Target, a bacterial MoaD/ThiS family protein: MPTVHIPALFRERCGGAAAVQVEGRTLGELLLELDRRCPGIYGLIVENGAIRPELAIAIRGEVGTYSLDEPIDPDADVAIVPAIAGGRS

Starting binder, a nanobody (VHH): QVQLQESGGGLVQPGGSLRLSCAASGFTFSDSDLYWVRQAPEKGLEWVSTIFSGDGPTYYKESVKGRFTVSRDNAKNTLYLQMNSLKPEDAAQYYCATDRGKGGPWLLFYRGQGTQVTVSS

The site spans the target's strand residues His5, Ala58, Ala79, Val81 and Pro82, a short helix from Ala8 to Arg11, and neighboring loops. Much of this surface is nonpolar, and the nanobody meets it with all three CDRs and part of its framework. Residues are numbered sequentially along each chain, not by an antibody scheme. Every structure here, and every verdict on whether a swap strengthens binding, weakens it or leaves it alone, is computed rather than measured.

Mutant 1 combines S53N and Y59A in CDR2. The binder's Ser53 hydrogen-bonds to target Arg11, while Tyr59 lies across target Ala58, Gly61, Val63 and Ala79. The pair ranks worse than the starting design. No reliable pose emerges, but alanine would probably leave much of that nonpolar patch uncovered, and the Arg11 bond may suffer too.

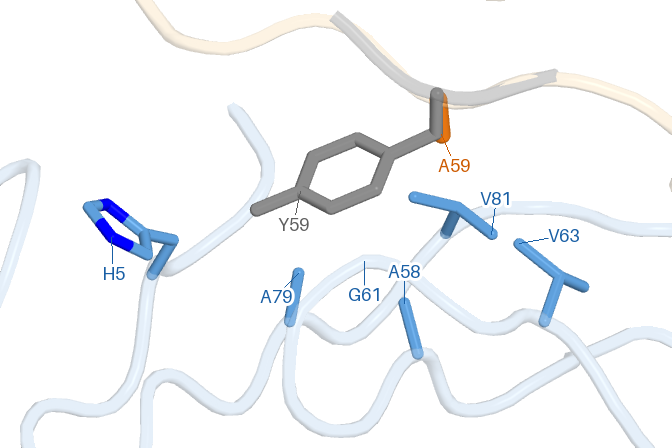
Y59A, overlaid on the earlier pose, with the old side chain in gray, the new one in orange and target residues, including Ala58, Val63 and Ala79, in blue. In every panel, a dashed line is a polar contact in that particular model; the text follows the consensus of the predictions, so the two can differ.

Mutant 2 is G104T, at a CDR3 glycine that only grazes target Leu9. The swap is predicted to be neutral and is not kept. The threonine cannot be placed with confidence, though the result suggests that this position has room for a small side chain.

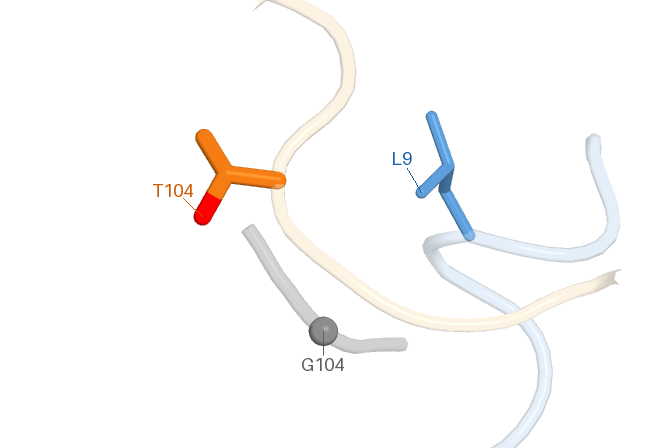
G104T beside target Leu9, overlaid on the earlier pose.

Mutant 3 pairs Y35T with Y59D. Tyr35 in CDR1 rests against target Pro82, and Tyr59 covers the target patch around Ala58 and Val63. Together the swaps are expected to hurt, so the starting design stays. There is no dependable pose to inspect. A carboxylate facing nonpolar residues is a plausible cost, as is the short reach of threonine.

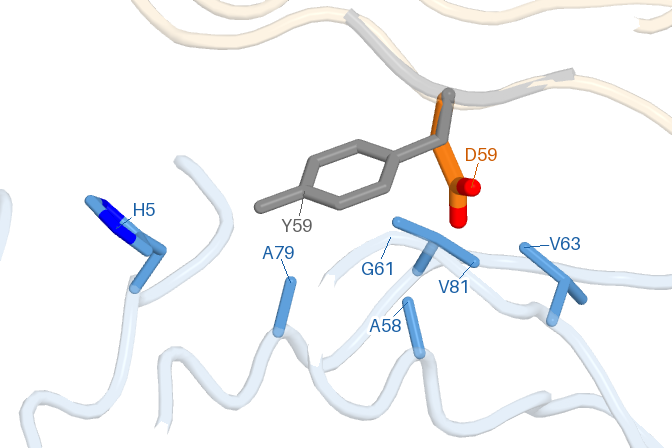
Y59D on the earlier pose, with target Ala58, Gly61, Val63 and Ala79.

Mutant 4 makes F52L and S53Y, side by side in CDR2. Phe52 sits against target His5, Ile6 and Val81, and Ser53 bonds to target Arg11. The combination is computed to be unfavorable, and its placement is uncertain. Losing the flat ring or crowding the serine's space could each be responsible.

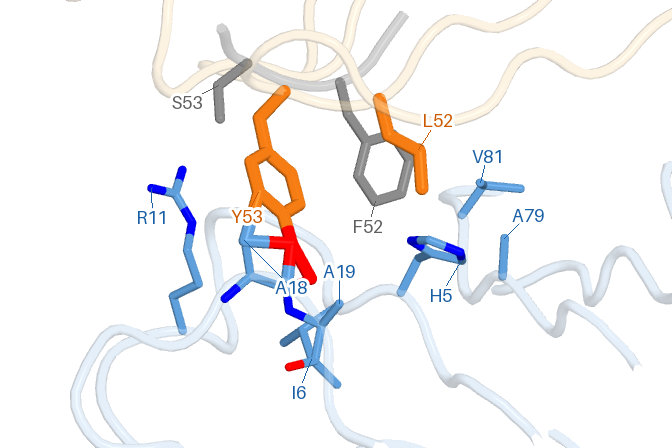
F52L and S53Y near target His5, Ile6, Arg11 and Val81.

Mutant 5 carries S32H in CDR1 and K102D in CDR3. Neither Ser32 nor Lys102 keeps a consistent contact with the target. The mutant ranks better and becomes the best design so far, with both swaps carried forward. The new residues make no lasting contact either, although framework Trp47 now meets target Val81. Direct contacts do not explain the gain, which may reflect loop shape or overall charge.

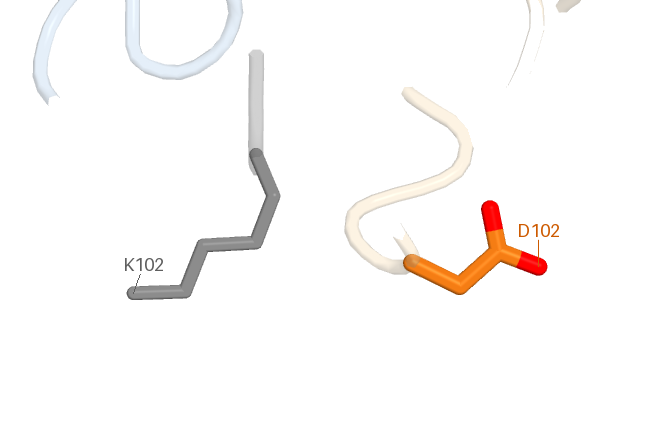
K102D, with the old binder overlaid on the new pose and no target residue near enough to draw.

Mutant 6 introduces D31S and F52L. Asp31 in CDR1 just brushes target Ala8 and Arg11, and Phe52 now rests on target His5 and Pro7. The modelled interface deteriorates, and no trustworthy pose is available. Leucine at 52 is shared with mutant 4, which casts suspicion on it, but it comes with a second swap both times.

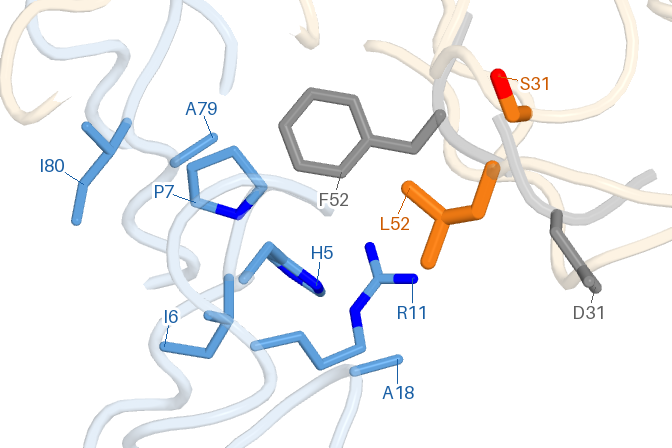
F52L and D31S with target His5, Ile6, Pro7 and Arg11.

Mutant 7 joins F52D to L107W. Phe52 contacts target His5 and Pro7, while Leu107 in CDR3 leans on target Glu54. This one ranks far worse than the best design so far. Its geometry is unresolved. Aspartate would put a charge where a nonpolar ring was packed, and tryptophan may be too bulky at 107.

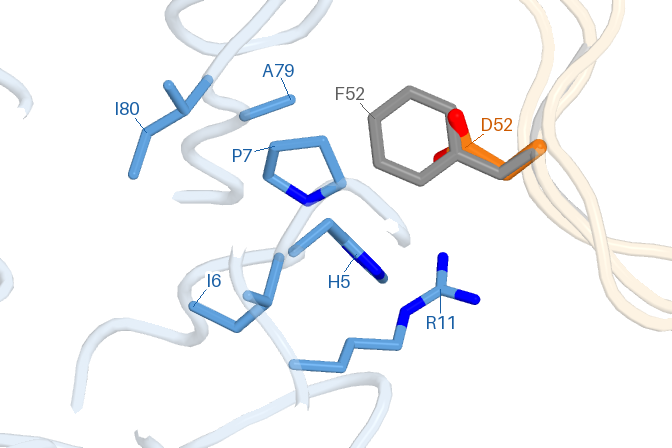
F52D on the earlier pose, near target His5, Ile6 and Pro7.

Mutant 8 consists of D33Y and F52I. Asp33 in CDR1 touches target Ala8, hydrogen-bonds to its backbone and forms a salt bridge with target Arg11; Phe52 lies on target His5 and Pro7. The pair is predicted to be deleterious, with no well-defined pose. Tyrosine probably cannot reproduce the compact aspartate's bond at the start of the helix, and branched isoleucine is shaped quite differently from a ring.

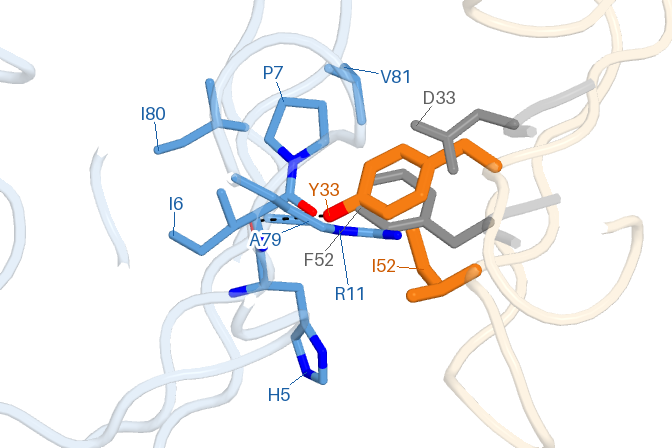
D33Y and F52I alongside target His5, Pro7, Arg11 and Val81.

Mutant 9 is F52M alone, replacing the ring that meets target His5 and Pro7 with a flexible nonpolar chain. It ranks worse. The methionine's contacts are uncertain, but here the loss belongs to position 52. Hydrophobicity alone seems insufficient, and the rigid, flat face of phenylalanine likely matters.

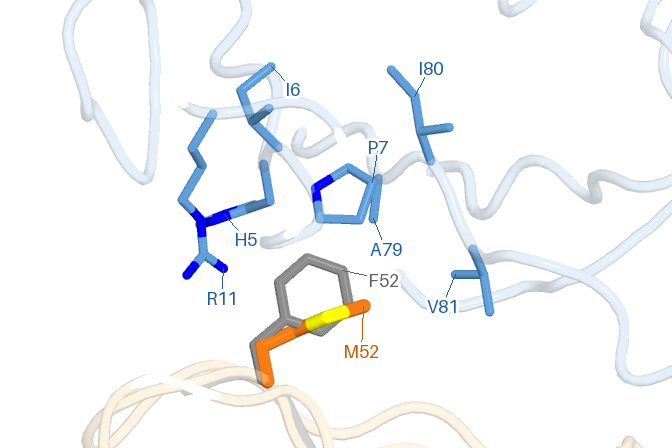
F52M on the earlier pose, with target His5, Pro7 and Val81.

Mutant 10 brings together D33Q and P57M. Asp33 engages target Ala8 and Arg11, and Pro57 in CDR2 touches target His5. The result is computed to be strongly unfavorable, and no convincing pose is found. Glutamine is longer than aspartate and uncharged, so it may fit the helix poorly, while removing proline could loosen CDR2.

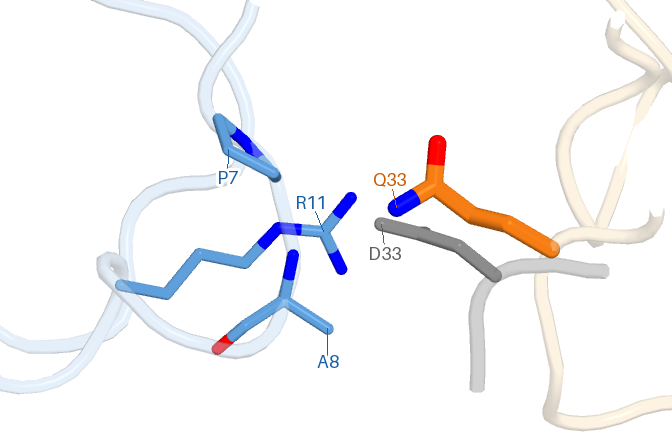
D33Q next to target Pro7, Ala8 and Arg11.

Mutant 11 is G103A, at a CDR3 glycine with no stable target contact. The modelled interface improves, and this becomes the best design so far. Ala103 packs against target Leu9 and Phe10. Its methyl group likely helps by covering nonpolar surface on the helix, and alanine may also make the loop less floppy.

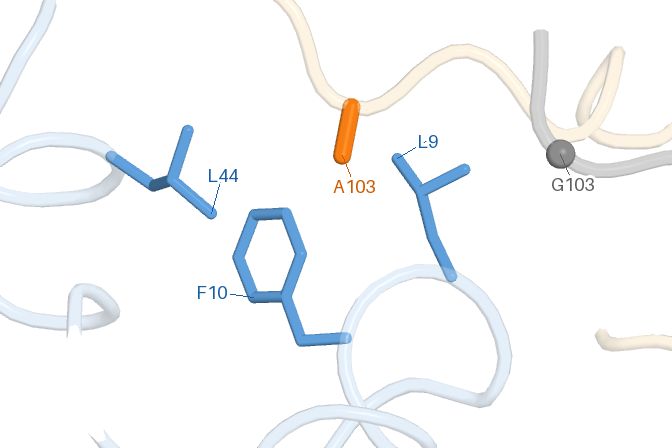
G103A with target Leu9, Phe10 and Leu44, the old binder overlaid on the new pose.

Mutant 12 applies Y35M and W106H. Tyr35 contacts target Pro82. Trp106 in CDR3, which began against target Phe10, Leu44, Arg52 and Leu55, by now rests on Glu54. The swaps are expected to help, and both pass into the best design so far.

Met35 extends along target Pro82, Ala83 and Ile84, whereas His106 has no persistent contact. The binder's Asp33 and Phe52 also come to touch Pro82, and its Thr50 hydrogen-bonds to that proline's backbone. In exchange, Asp33 loses its salt bridge to target Arg11, Trp47 leaves target Val81 and Leu107 leaves Pro82. Flexible methionine may let the binder settle around the proline, though its share cannot be separated from that of W106H.

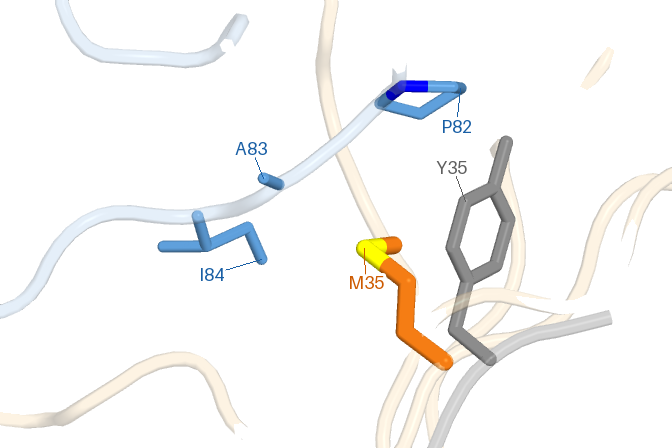
Y35M beside target Pro82, Ala83 and Ile84.

Mutant 13 is Y59L. At this stage Tyr59 covers target Ala58, Val63, Ala79 and Val81. The swap is predicted to be strongly deleterious. Leu59 retains only Ala58 and Val81, suggesting that it is too small to span the patch. Farther away, framework Leu45 loses a backbone hydrogen bond with target Gly86, and Trp47 parts from target Ala83. Asp33 trades target Pro82 for the Arg11 salt bridge and Pro57 returns to target His5, which evidently does not compensate.

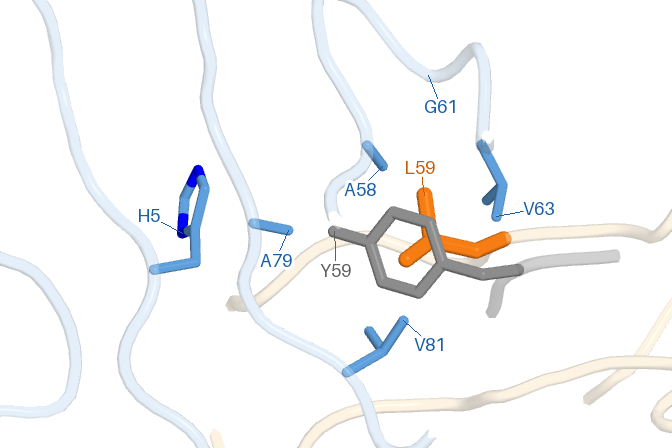
Y59L facing target Ala58, Val63, Ala79 and Val81.

Mutant 14 couples Y59F with G104F. Tyr59 lies on the same patch, and Gly104 now has no regular contact with the target. The mutant ranks worse. Phe59 preserves the tyrosine's packing partners, Phe104 reaches target Arg13 and Leu44, and Asp33 again exchanges target Pro82 for Arg11. These contacts do not clearly explain the loss, which could stem from the missing hydroxyl or from a bulky residue straining CDR3.

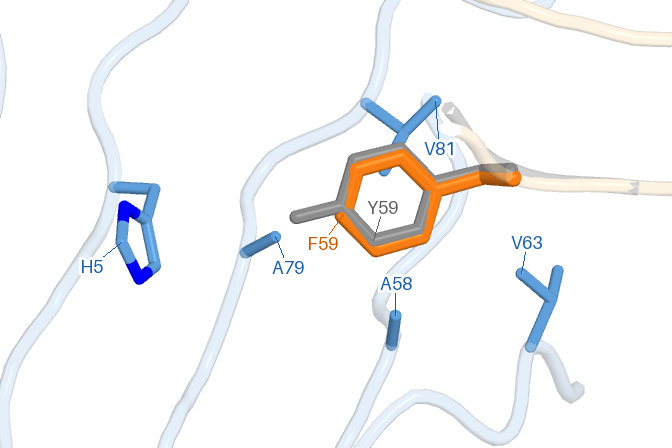
Y59F with target Ala58, Val63, Ala79 and Val81.

Mutant 15 makes T50D and Y59S in CDR2. Thr50 touches target Val81 and bonds to the backbone of Pro82, next to the patch under Tyr59. The modelled interface deteriorates sharply, leaving no credible pose. Serine is probably too small and polar to cover the patch, and aspartate would be costly to bury beside a valine and a proline.

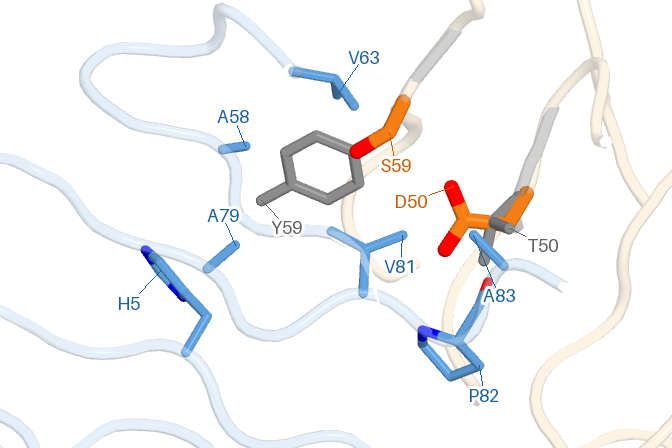
Y59S and T50D on the earlier pose, near target Ala58, Val63, Val81 and Pro82.

Mutant 16 is G101L, at a CDR3 glycine in marginal contact with target Leu9. It ranks about the same, and the best design so far is unchanged. Leu101 does settle against Leu9, so an added contact need not bring a predicted gain. The packing may be offset by a cost in loop conformation.

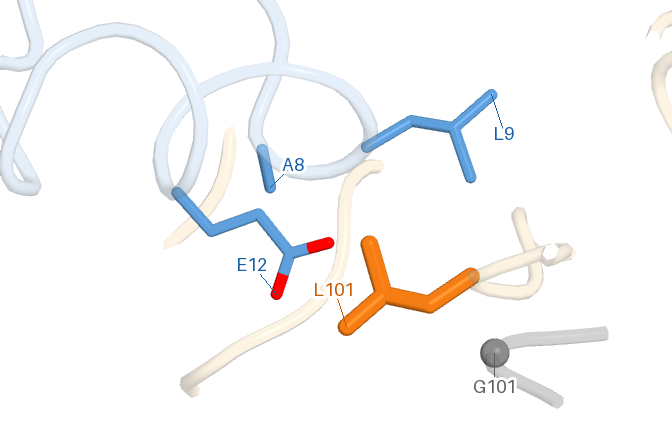
G101L near target Ala8, Leu9 and Glu12.

Mutant 17 combines M35R and Y59I. Met35 runs along target Pro82 to Ile84, and Tyr59 spans target Ala58, Val63, Ala79 and Val81. The pair is expected to hurt greatly. Arg35 hydrogen-bonds to the Pro82 backbone but gives up the methionine's packing, and Ile59 keeps only Ala58 and Val81. The binder's Thr50 and Leu45 lose their bonds to the target backbone and Asp33 leaves Pro82, although contacts with target Arg11, Val81 and His5 return elsewhere. The resemblance to Y59L suggests that poor coverage of the patch contributes, and a charge at 35 may add to it.

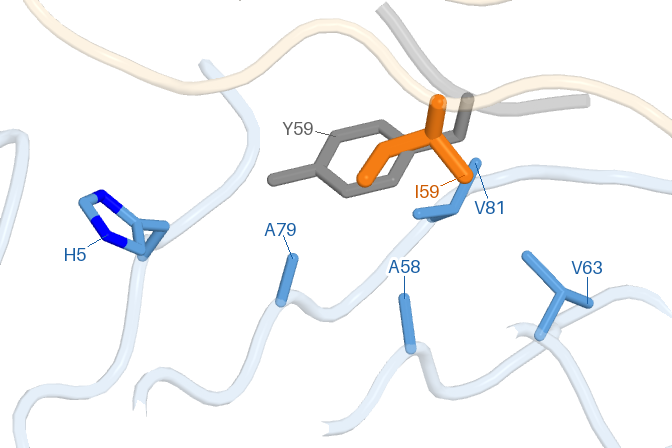
Y59I opposite target Ala58, Val63, Ala79 and Val81.

The overall best is mutant 12, carrying S32H, Y35M, K102D, G103A and W106H: QVQLQESGGGLVQPGGSLRLSCAASGFTFSDHDLMWVRQAPEKGLEWVSTIFSGDGPTYYKESVKGRFTVSRDNAKNTLYLQMNSLKPEDAAQYYCATDRGDAGPHLLFYRGQGTQVTVSS

It ranks far better than the starting design, and its interface is predicted with moderate confidence.

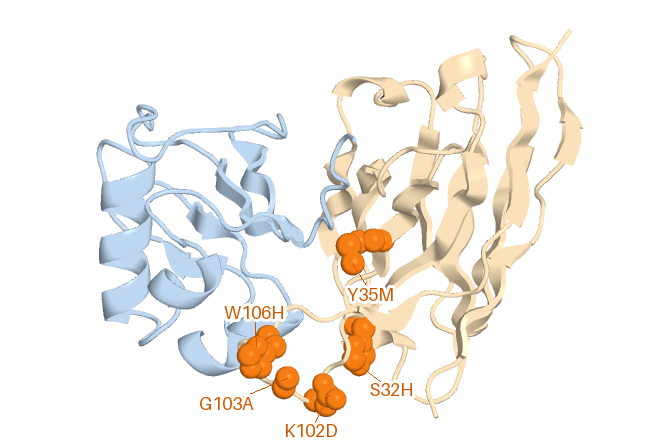
The whole final complex, with the target in pale blue, the binder in pale orange and side chains that differ from the start as orange spheres.

The predictions favor a binder that covers this target's strands with aromatic rings from CDR2: Tyr59 over target Ala58, Val63, Ala79 and Val81, and Phe52 against target His5, Pro7, Val81 and Pro82. Every mutant that replaces either ranks lower, and the single swaps Y59L and F52M indicate that being nonpolar is not enough. Around target Pro82, the favored design has a flexible nonpolar Met35, introduced together with His106, and a small, uncharged Thr50 that bonds to the backbone.

At the target's helix, the predictions favor retaining short polar side chains, with Asp33 bonding to the Ala8 backbone and Ser53 to Arg11, though neither is changed alone. The salt bridge to Arg11 appears dispensable. In CDR3, a small alanine at 103 is computed to be favorable, even though its helix contacts do not persist in the final model. There, Asp99 meets target Leu9, Leu107 meets target Phe10, Glu54 and Leu55, and Phe109 meets target Pro82 and Ile84. Framework Leu45, Trp47 and Lys65 add packing and bonds to the target backbone.

The predictions argue against giving up the rings at 52 and 59 and, on the evidence of paired swaps, against placing charges at 35, 50, 52 or 59. Extra bulk at 101 or 104 brings no expected benefit, even where it adds contacts.